The target is the damage-inducible protein DinB from the FCB group.

Target sequence: MPSLERQITQTWDINNRLMLFLLKELRGEDLAATLSTRAGRTVGMQLAHIIDVRINWLEICQKELLKGLTKIEREQANKKELLIKGFEKTGKAFEKFIEHSITEHGKVKGFKNGLVPFLGYMLSHEAHHRGHILLTLKQCGIKTSDKLKWGMWDWNKI

Starting binder sequence: MSDQIRRLLKELEEYADEDQEETVQDLAQQLLDIVNSDEGSEERALSIAQTIANIAVESDDDDDFLDDIYMLLAMLRAVIVQEFEAKAEAAQ

Backbone model:
Amino acid sequence: MPSLERQITQTWDINNRLMLFLLKELRGEDLAATLSTRAGRTVGMQLAHIIDVRINWLEICQKELLKGLTKIEREQANKKELLIKGFEKTGKAFEKFIEHSITEHGKVKGFKNGLVPFLGYMLSHEAHHRGHILLTLKQCGIKTSDKLKWGMWDWNKI
Amino acid sequence: MSDQIRRLLKELEEYADEDQEETVQDLAQQLLDIVNSDEGSEERALSIAQTIANIAVESDDDDDFLDDIYMLLAMLRAVIVQEFEAKAEAAQ
Repeated sequence: MPSLERQITQTWDINNRLMLFLLKELRGEDLAATLSTRAGRTVGMQLAHIIDVRINWLEICQKELLKGLTKIEREQANKKELLIKGFEKTGKAFEKFIEHSITEHGKVKGFKNGLVPFLGYMLSHEAHHRGHILLTLKQCGIKTSDKLKWGMWDWNKI
Repeated sequence: MSDQIRRLLKELEEYADEDQEETVQDLAQQLLDIVNSDEGSEERALSIAQTIANIAVESDDDDDFLDDIYMLLAMLRAVIVQEFEAKAEAAQ
């Protein structure tokens, strides 16, 4: 049985792999799909938003980890490779933040309830957008594979 | 000093309708002035942050961006608290 600290780090790692798994299964053209009535909040824009939120929270929690991280502009949200790199880089930076927070007994600057609730907060936000993205694709008539639908829930394999 | 607050305020401002932009910009400047003041009130700064977020929510006709707006408010509140904590520590 891995330690509680390792399980906390593994939880974030699994979440980031879920985001990458979803993104890598999308075609570039799928990133333009939207149900938004306001200024085209597309699948790609939702993914870019997740990256931006990760960066904003890292700046609050441990700004030293921002080195090499860039937010993705609205106009670049349709670029699959840029999004993949964003999730990879911010995922690794956030893992380092989690490891640092553990050495500080679970303290999270800007989030009084501590590391485990903060992890739940971040996972909940990203899961919210995964759900919205899948609904958007469905309502736009874009079929997603059974591999994607099952894979996101098979945490023993992911 | 208050660059992160300024950036988060700019993100919130983008959700306000065009006819509310001047109001939000004035509120944002008031918030920045409070944070940069030696006698500024954390409670007033947090109250202004809430007011700006409420304007953004009211501007969101379809409720498409409620999660974005409320997450931005949470981050803005966190940074405001950090700025006042830093000011209190520096005063010791």

All structures and binding effects here are computed estimates that have not been tested experimentally.

## Round 1: A78K

The binder's A78, in helix 4, packs against target W57, I60 and G110. Changing it to lysine is classified as affinity-reducing in the prediction, so the starting design remains the parent.

K78 keeps W57 and hydrogen-bonds to the backbone of G110, but loses I60. A long, charged side chain probably fits this largely nonpolar spot less well than a methyl group, even with an extra hydrogen bond.

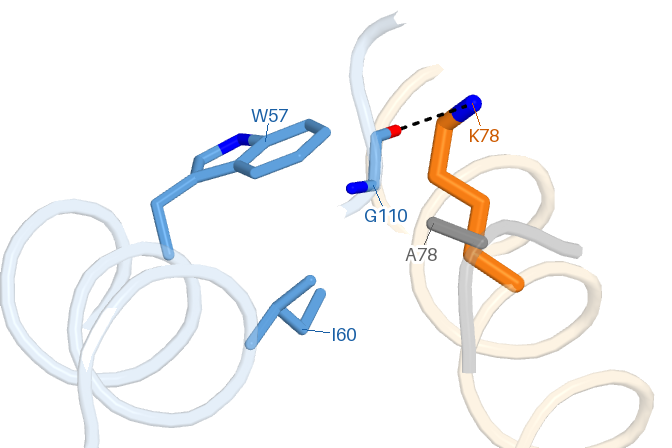
A78K beside target W57, I60 and G110, with the old side chain in gray, the new one in orange and target residues in blue. Here and below, any dashes link polar atoms that lie close in one sampled model; the text goes by what most predictions agree on, which may be fewer bonds.

## Round 2: D60L

The binder's D60 sits in the loop before helix 4 and has no stable contact with the target. D60L is expected to leave the complex about as strong as before, and is not kept.

Leucine finds no lasting partner either, so the added hydrophobic surface apparently has nothing to pack against.

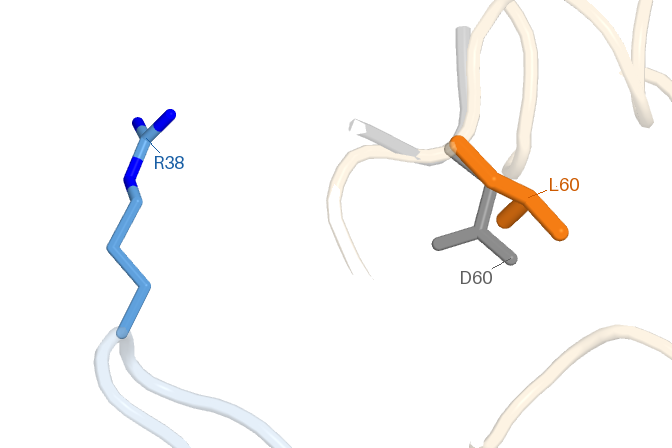
D60L with target R38.

## Round 3: F65D + M71F

In the binder, loop residue F65 rests on target R41, while M71 in helix 4 packs against target V53, Y121 and H125. Benchmarked against the parent, F65D + M71F ranks lower for predicted binding and is dropped.

The variant cannot be placed on the target with confidence, so there are no new contacts to interpret. Aspartate removes an aromatic surface, and a rigid phenylalanine may not fit where flexible methionine does. Either could be responsible.

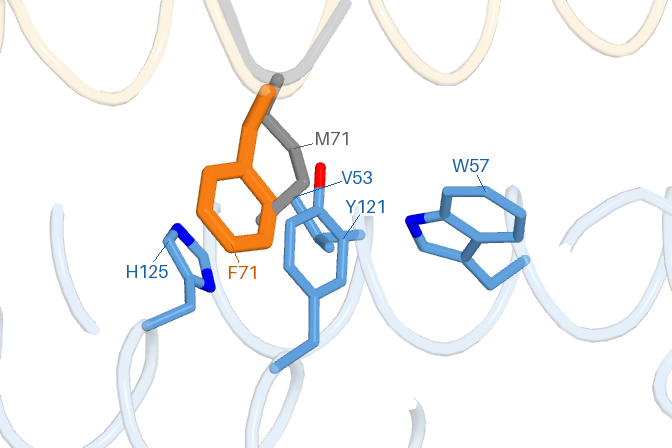
M71F with target V53, W57, Y121 and H125.

## Round 4: D60N

This substitution removes the charge from the binder's D60, which has no steady target partner, while roughly preserving its shape. The variant's predicted affinity seems about the same as the parent's, and aspartate stays.

N60 only grazes target R38. The negative charge here appears to contribute little in this parent.

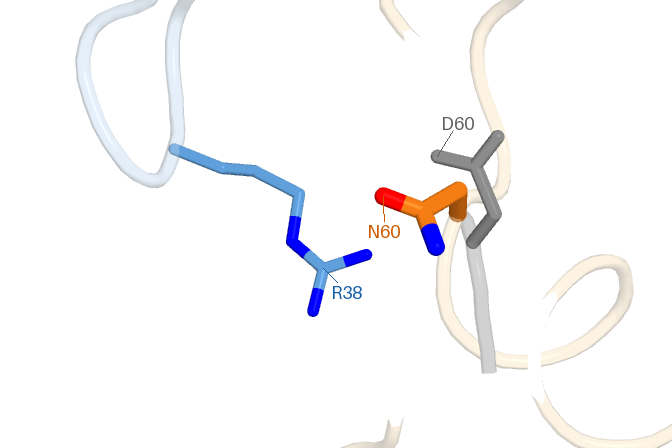
D60N with target R38.

## Round 5: D60V + D64E

Both positions lie in the same binder loop. D60 has no regular contact, whereas D64 hydrogen-bonds to target S36 and, through the backbone, to R41. Following D60V + D64E, the binder is predicted to bind about as strongly as before, and neither substitution is kept.

V60 just brushes R38. E64 retains the S36 bond, but the backbone bond to R41 disappears. The loop seems able to absorb small changes in its contacts.

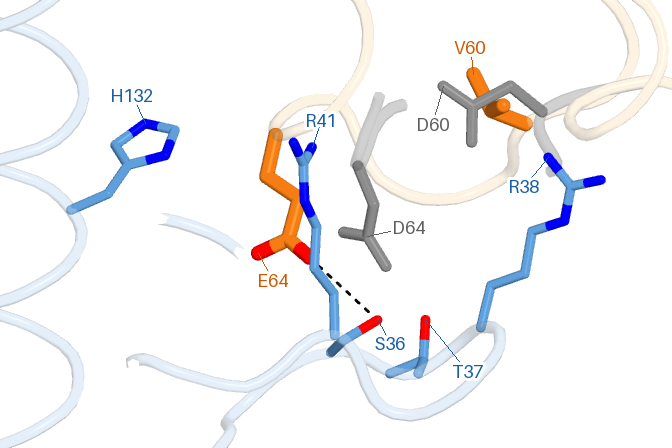
D60V + D64E with target S36, T37, R38, R41 and H132.

## Round 6: Q4L

The binder's Q4, in helix 1, packs against target E59. According to the structural model, Q4L increases binding, and this variant becomes the parent.

L4 keeps E59 and also reaches target I60. Leucine is a natural partner for isoleucine and for the aliphatic part of a glutamate side chain. That extra nonpolar packing likely outweighs the loss of a hydrogen bond between binder E11 and target N56.

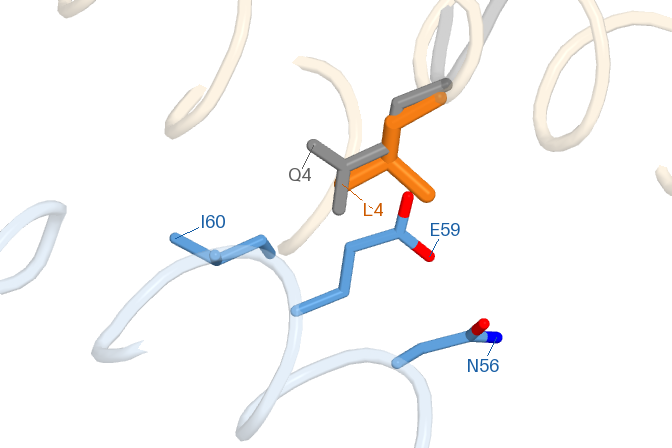
Q4L with target N56, E59 and I60.

## Round 7: M71S + Q82F

Both residues belong to the binder's helix 4. In this parent, M71 packs against target V53, W57, Y121 and H125, and Q82 hydrogen-bonds to the backbone of target I60. The model classes M71S + Q82F as affinity-reducing, so the pair is discarded.

S71 makes only glancing contact with H49, V53 and H125. F82 packs on K109 but cannot make glutamine's hydrogen bond, and binder A78 loses I60. Leaving methionine's space mostly empty is a plausible cause, although the two substitutions are not tested separately.

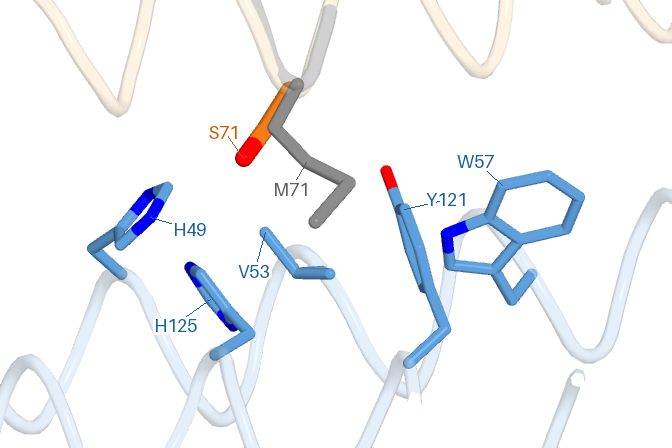
M71S with target H49, V53, W57, Y121 and H125.

## Round 8: D67A

The binder's D67, in helix 4, forms a salt bridge with target R41, hydrogen-bonds to H128 and H129, and packs on H128. D67A is expected to strengthen the complex, and it is carried forward.

A67 retains only the packing on H128, and binder F65 loses a contact with target G40, so the contacts do not explain the gain. Alanine favors helices more than aspartate does and costs less to shield from water. It may also ease charge crowding in this very acidic stretch of the binder.

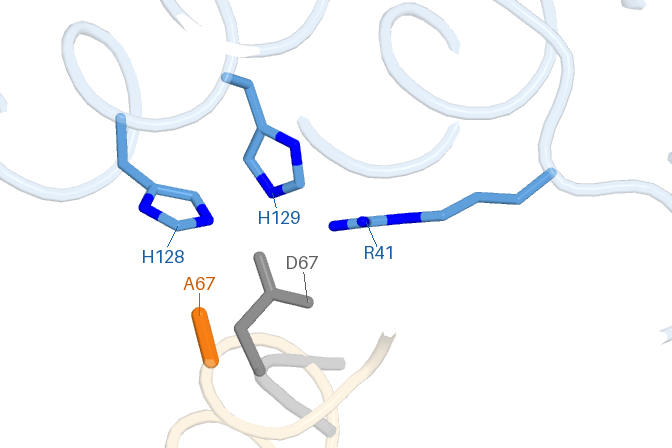
D67A with target R41, H128 and H129.

## Round 9: L72Y + M75Q

On the binder's helix 4, L72 has no consistent target contact, while M75 packs against target V53, N56, W57 and I60. Compared with the parent, L72Y + M75Q ranks far higher for predicted binding and takes its place.

Y72 packs on target H49 and hydrogen-bonds to both H49 and D52. Q75 keeps methionine's packing partners and adds hydrogen bonds to N56 and the backbone of V53. Elsewhere, binder L4 reaches N56 and binder E11 bridges to target K71, though V79 loses its contact with target I60.

Both new side chains combine packing surface with a polar tip, which probably suits this mixed polar and nonpolar face. This round cannot divide the credit between them.

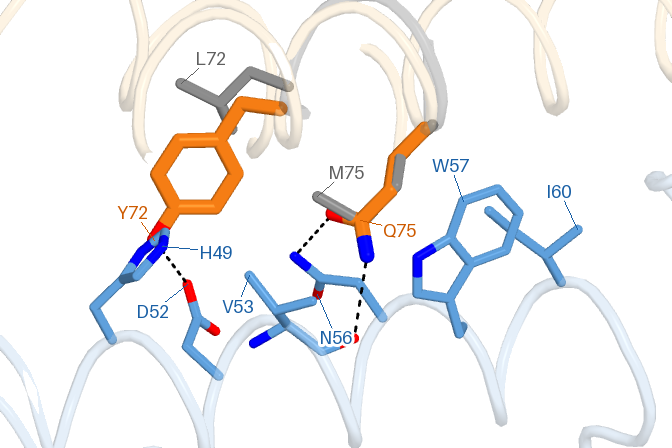
L72Y + M75Q with target H49, D52, V53, N56, W57 and I60.

## Round 10: Y72H

The binder's Y72 packs on target H49 and hydrogen-bonds to H49 and D52. With histidine there, modeled affinity appears lower than the parent's, so tyrosine stays.

H72 still packs on H49 but makes neither hydrogen bond, and the salt bridge from binder E11 to target K71 also goes. A ring alone seems insufficient: histidine is shorter and probably cannot put a polar atom where tyrosine puts its hydroxyl.

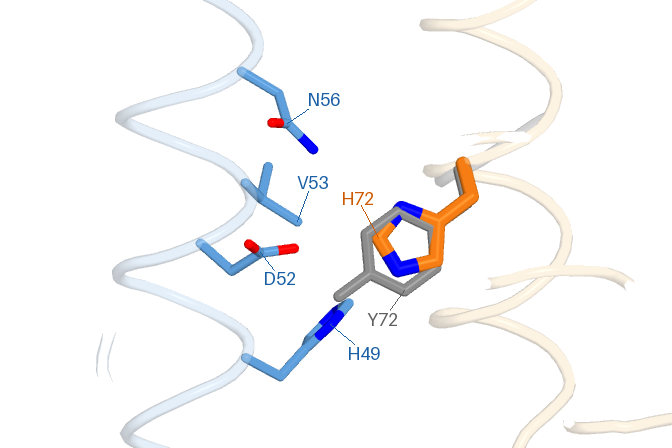
Y72H with target H49, D52, V53 and N56.

## Round 11: K10E

The binder's K10, in helix 1, makes no persistent contact with the target. After K10E, predicted binding is about as strong as before, and the parent is retained.

E10 has no stable partner either, which is presumably why even a charge reversal matters so little.

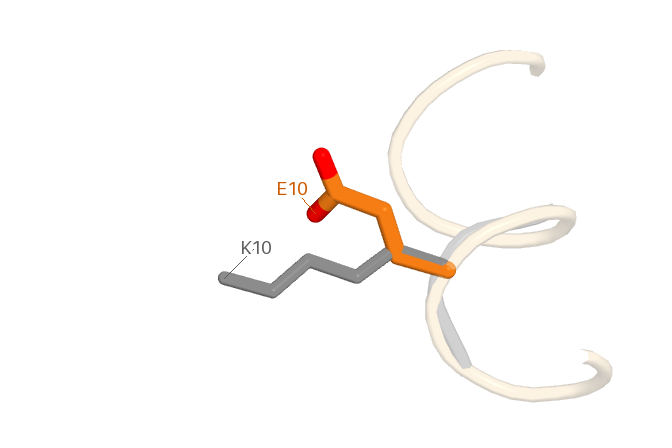
K10E, with no target residue close enough to be drawn.

## Round 12: L4N

The binder's L4 now packs against target N56, E59 and I60. In the structural model, L4N decreases binding by a large margin, and it is rejected.

N4 touches only E59, and binder E11 loses its salt bridge to target K71. Like the original glutamine, asparagine is polar and misses I60. Together, the variants suggest that nonpolar packing at position 4 helps hold helix 1 against the target.

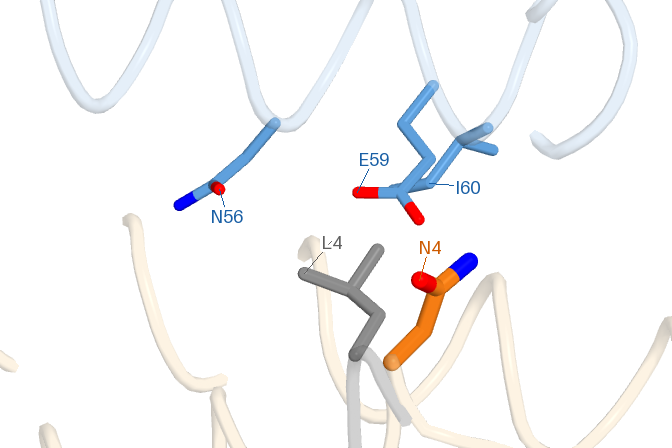
L4N with target N56, E59 and I60.

## Round 13: V24A + Q75L

The binder's V24, in helix 2, has no steady target contact. Its Q75 packs against target V53, N56, W57 and I60, and hydrogen-bonds to N56 and the V53 backbone. The prediction classifies V24A + Q75L as strongly affinity-reducing, and the parent stands.

A24 remains without a target partner. L75 keeps some packing but loses I60 and both hydrogen bonds. Branched leucine seems to lack the reach of methionine or glutamine, as well as glutamine's amide. That is the more visible explanation, but V24A could also be disturbing the binder's own fold.

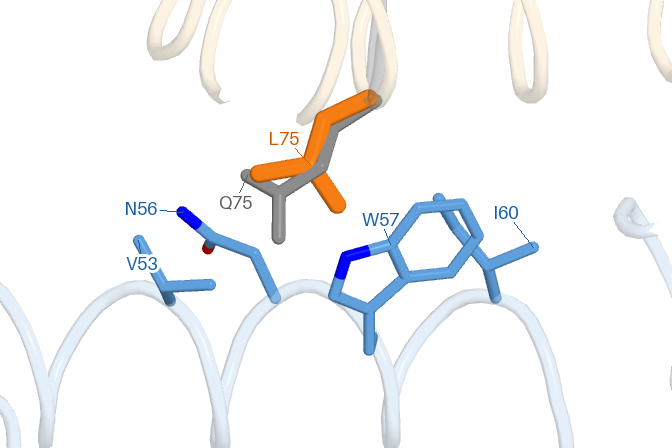
Q75L with target V53, N56, W57 and I60.

## Round 14: E11Q

The binder's E11, in helix 1, forms a salt bridge with target K71 but also lies near the like charge of target D52. E11Q is expected to leave the strength of the complex essentially unchanged, and is not adopted.

Q11 makes only faint contact with D52. Removing the charge eliminates an attraction and a repulsion together, and the two may roughly cancel.

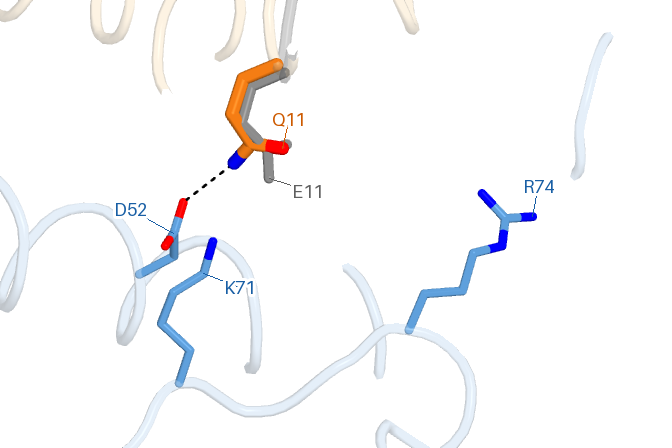
E11Q with target D52, K71 and R74.

## Round 15: F65Y

The binder's loop residue F65 packs on target G40 and R41 in this parent. Set against it, the F65Y variant ranks about equally for predicted binding, so phenylalanine stays.

Y65 keeps R41, loses G40 and gains no hydrogen bond through its hydroxyl. Either ring seems able to lie against the arginine.

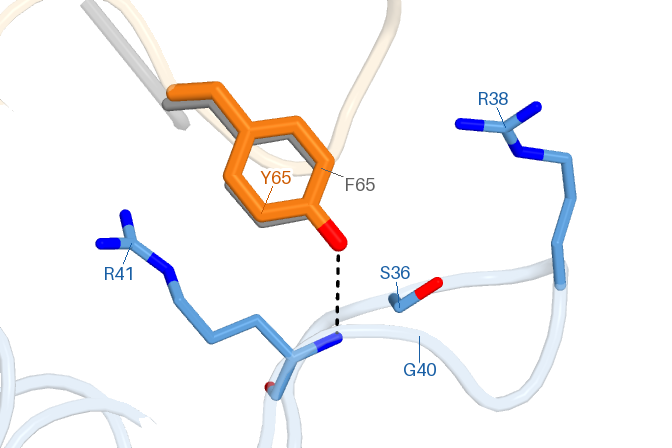
F65Y with target S36, R38, G40 and R41.

## Round 16: Y70G

The binder's Y70 is in helix 4 and has no stable target contact. The Y70G variant's computed affinity appears higher than the parent's, and the substitution is kept.

G70 has no target partner either, but new contacts appear in the binder's loops. A16 makes a backbone hydrogen bond to target R38, and D61 packs on and hydrogen-bonds to target S36. Binder D68 stops packing on target R41, though it keeps the salt bridge.

Removing the bulky ring may let the loops settle differently. Any such effect is indirect, and since glycine usually destabilizes helices, it is not a general recipe.

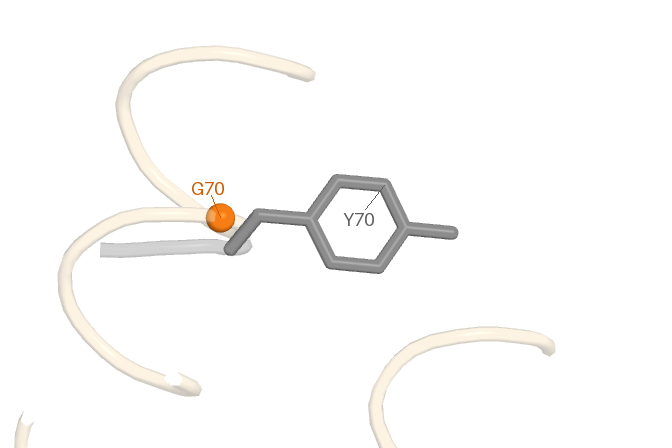
Y70G, with no target residue near enough to be drawn.

## The resulting design

The best design overall carries Q4L + D67A + Y70G + L72Y + M75Q. It is predicted to bind far better than the starting design, with a confidently modeled interface.

Final binder sequence: MSDLIRRLLKELEEYADEDQEETVQDLAQQLLDIVNSDEGSEERALSIAQTIANIAVESDDDDDFLADIGMYLAQLRAVIVQEFEAKAEAAQ

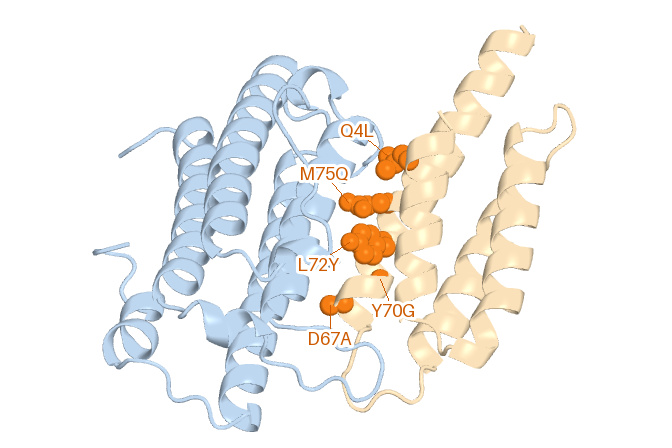
The whole final complex, with the target in pale blue, the binder in pale orange and the side chains that differ from the start as orange spheres.

## What this target wants

The predictions favor an interface centered on the binder's helix 4. Position 72 suits tyrosine, which reaches target H49 and D52 with hydrogen bonds. Position 75 suits glutamine, which packs along target V53, N56, W57 and I60 while making polar contacts of its own. Methionine at 71 covers target V53, W57, Y121 and H125, although its replacements are tested only in pairs. Small side chains are preferred at 67 and 78, and glycine is favored over tyrosine at 70, apparently indirectly.

On helix 1, position 4 favors a nonpolar residue such as leucine that reaches target I60, with binder R7 pairing with target E59 nearby. The binder's acidic residues D17, D60, D63 and D68 form salt bridges with target R38 and R41 in the final model, and either phenylalanine or tyrosine serves at 65. The substitutions tried at binder positions 10, 11 and 60 make little predicted difference.

The models argue against asparagine at 4, aspartate at 67, histidine at 72 and lysine at 78. With less certainty, because they come from paired substitutions, they also disfavor serine or phenylalanine at 71 and leucine at 75.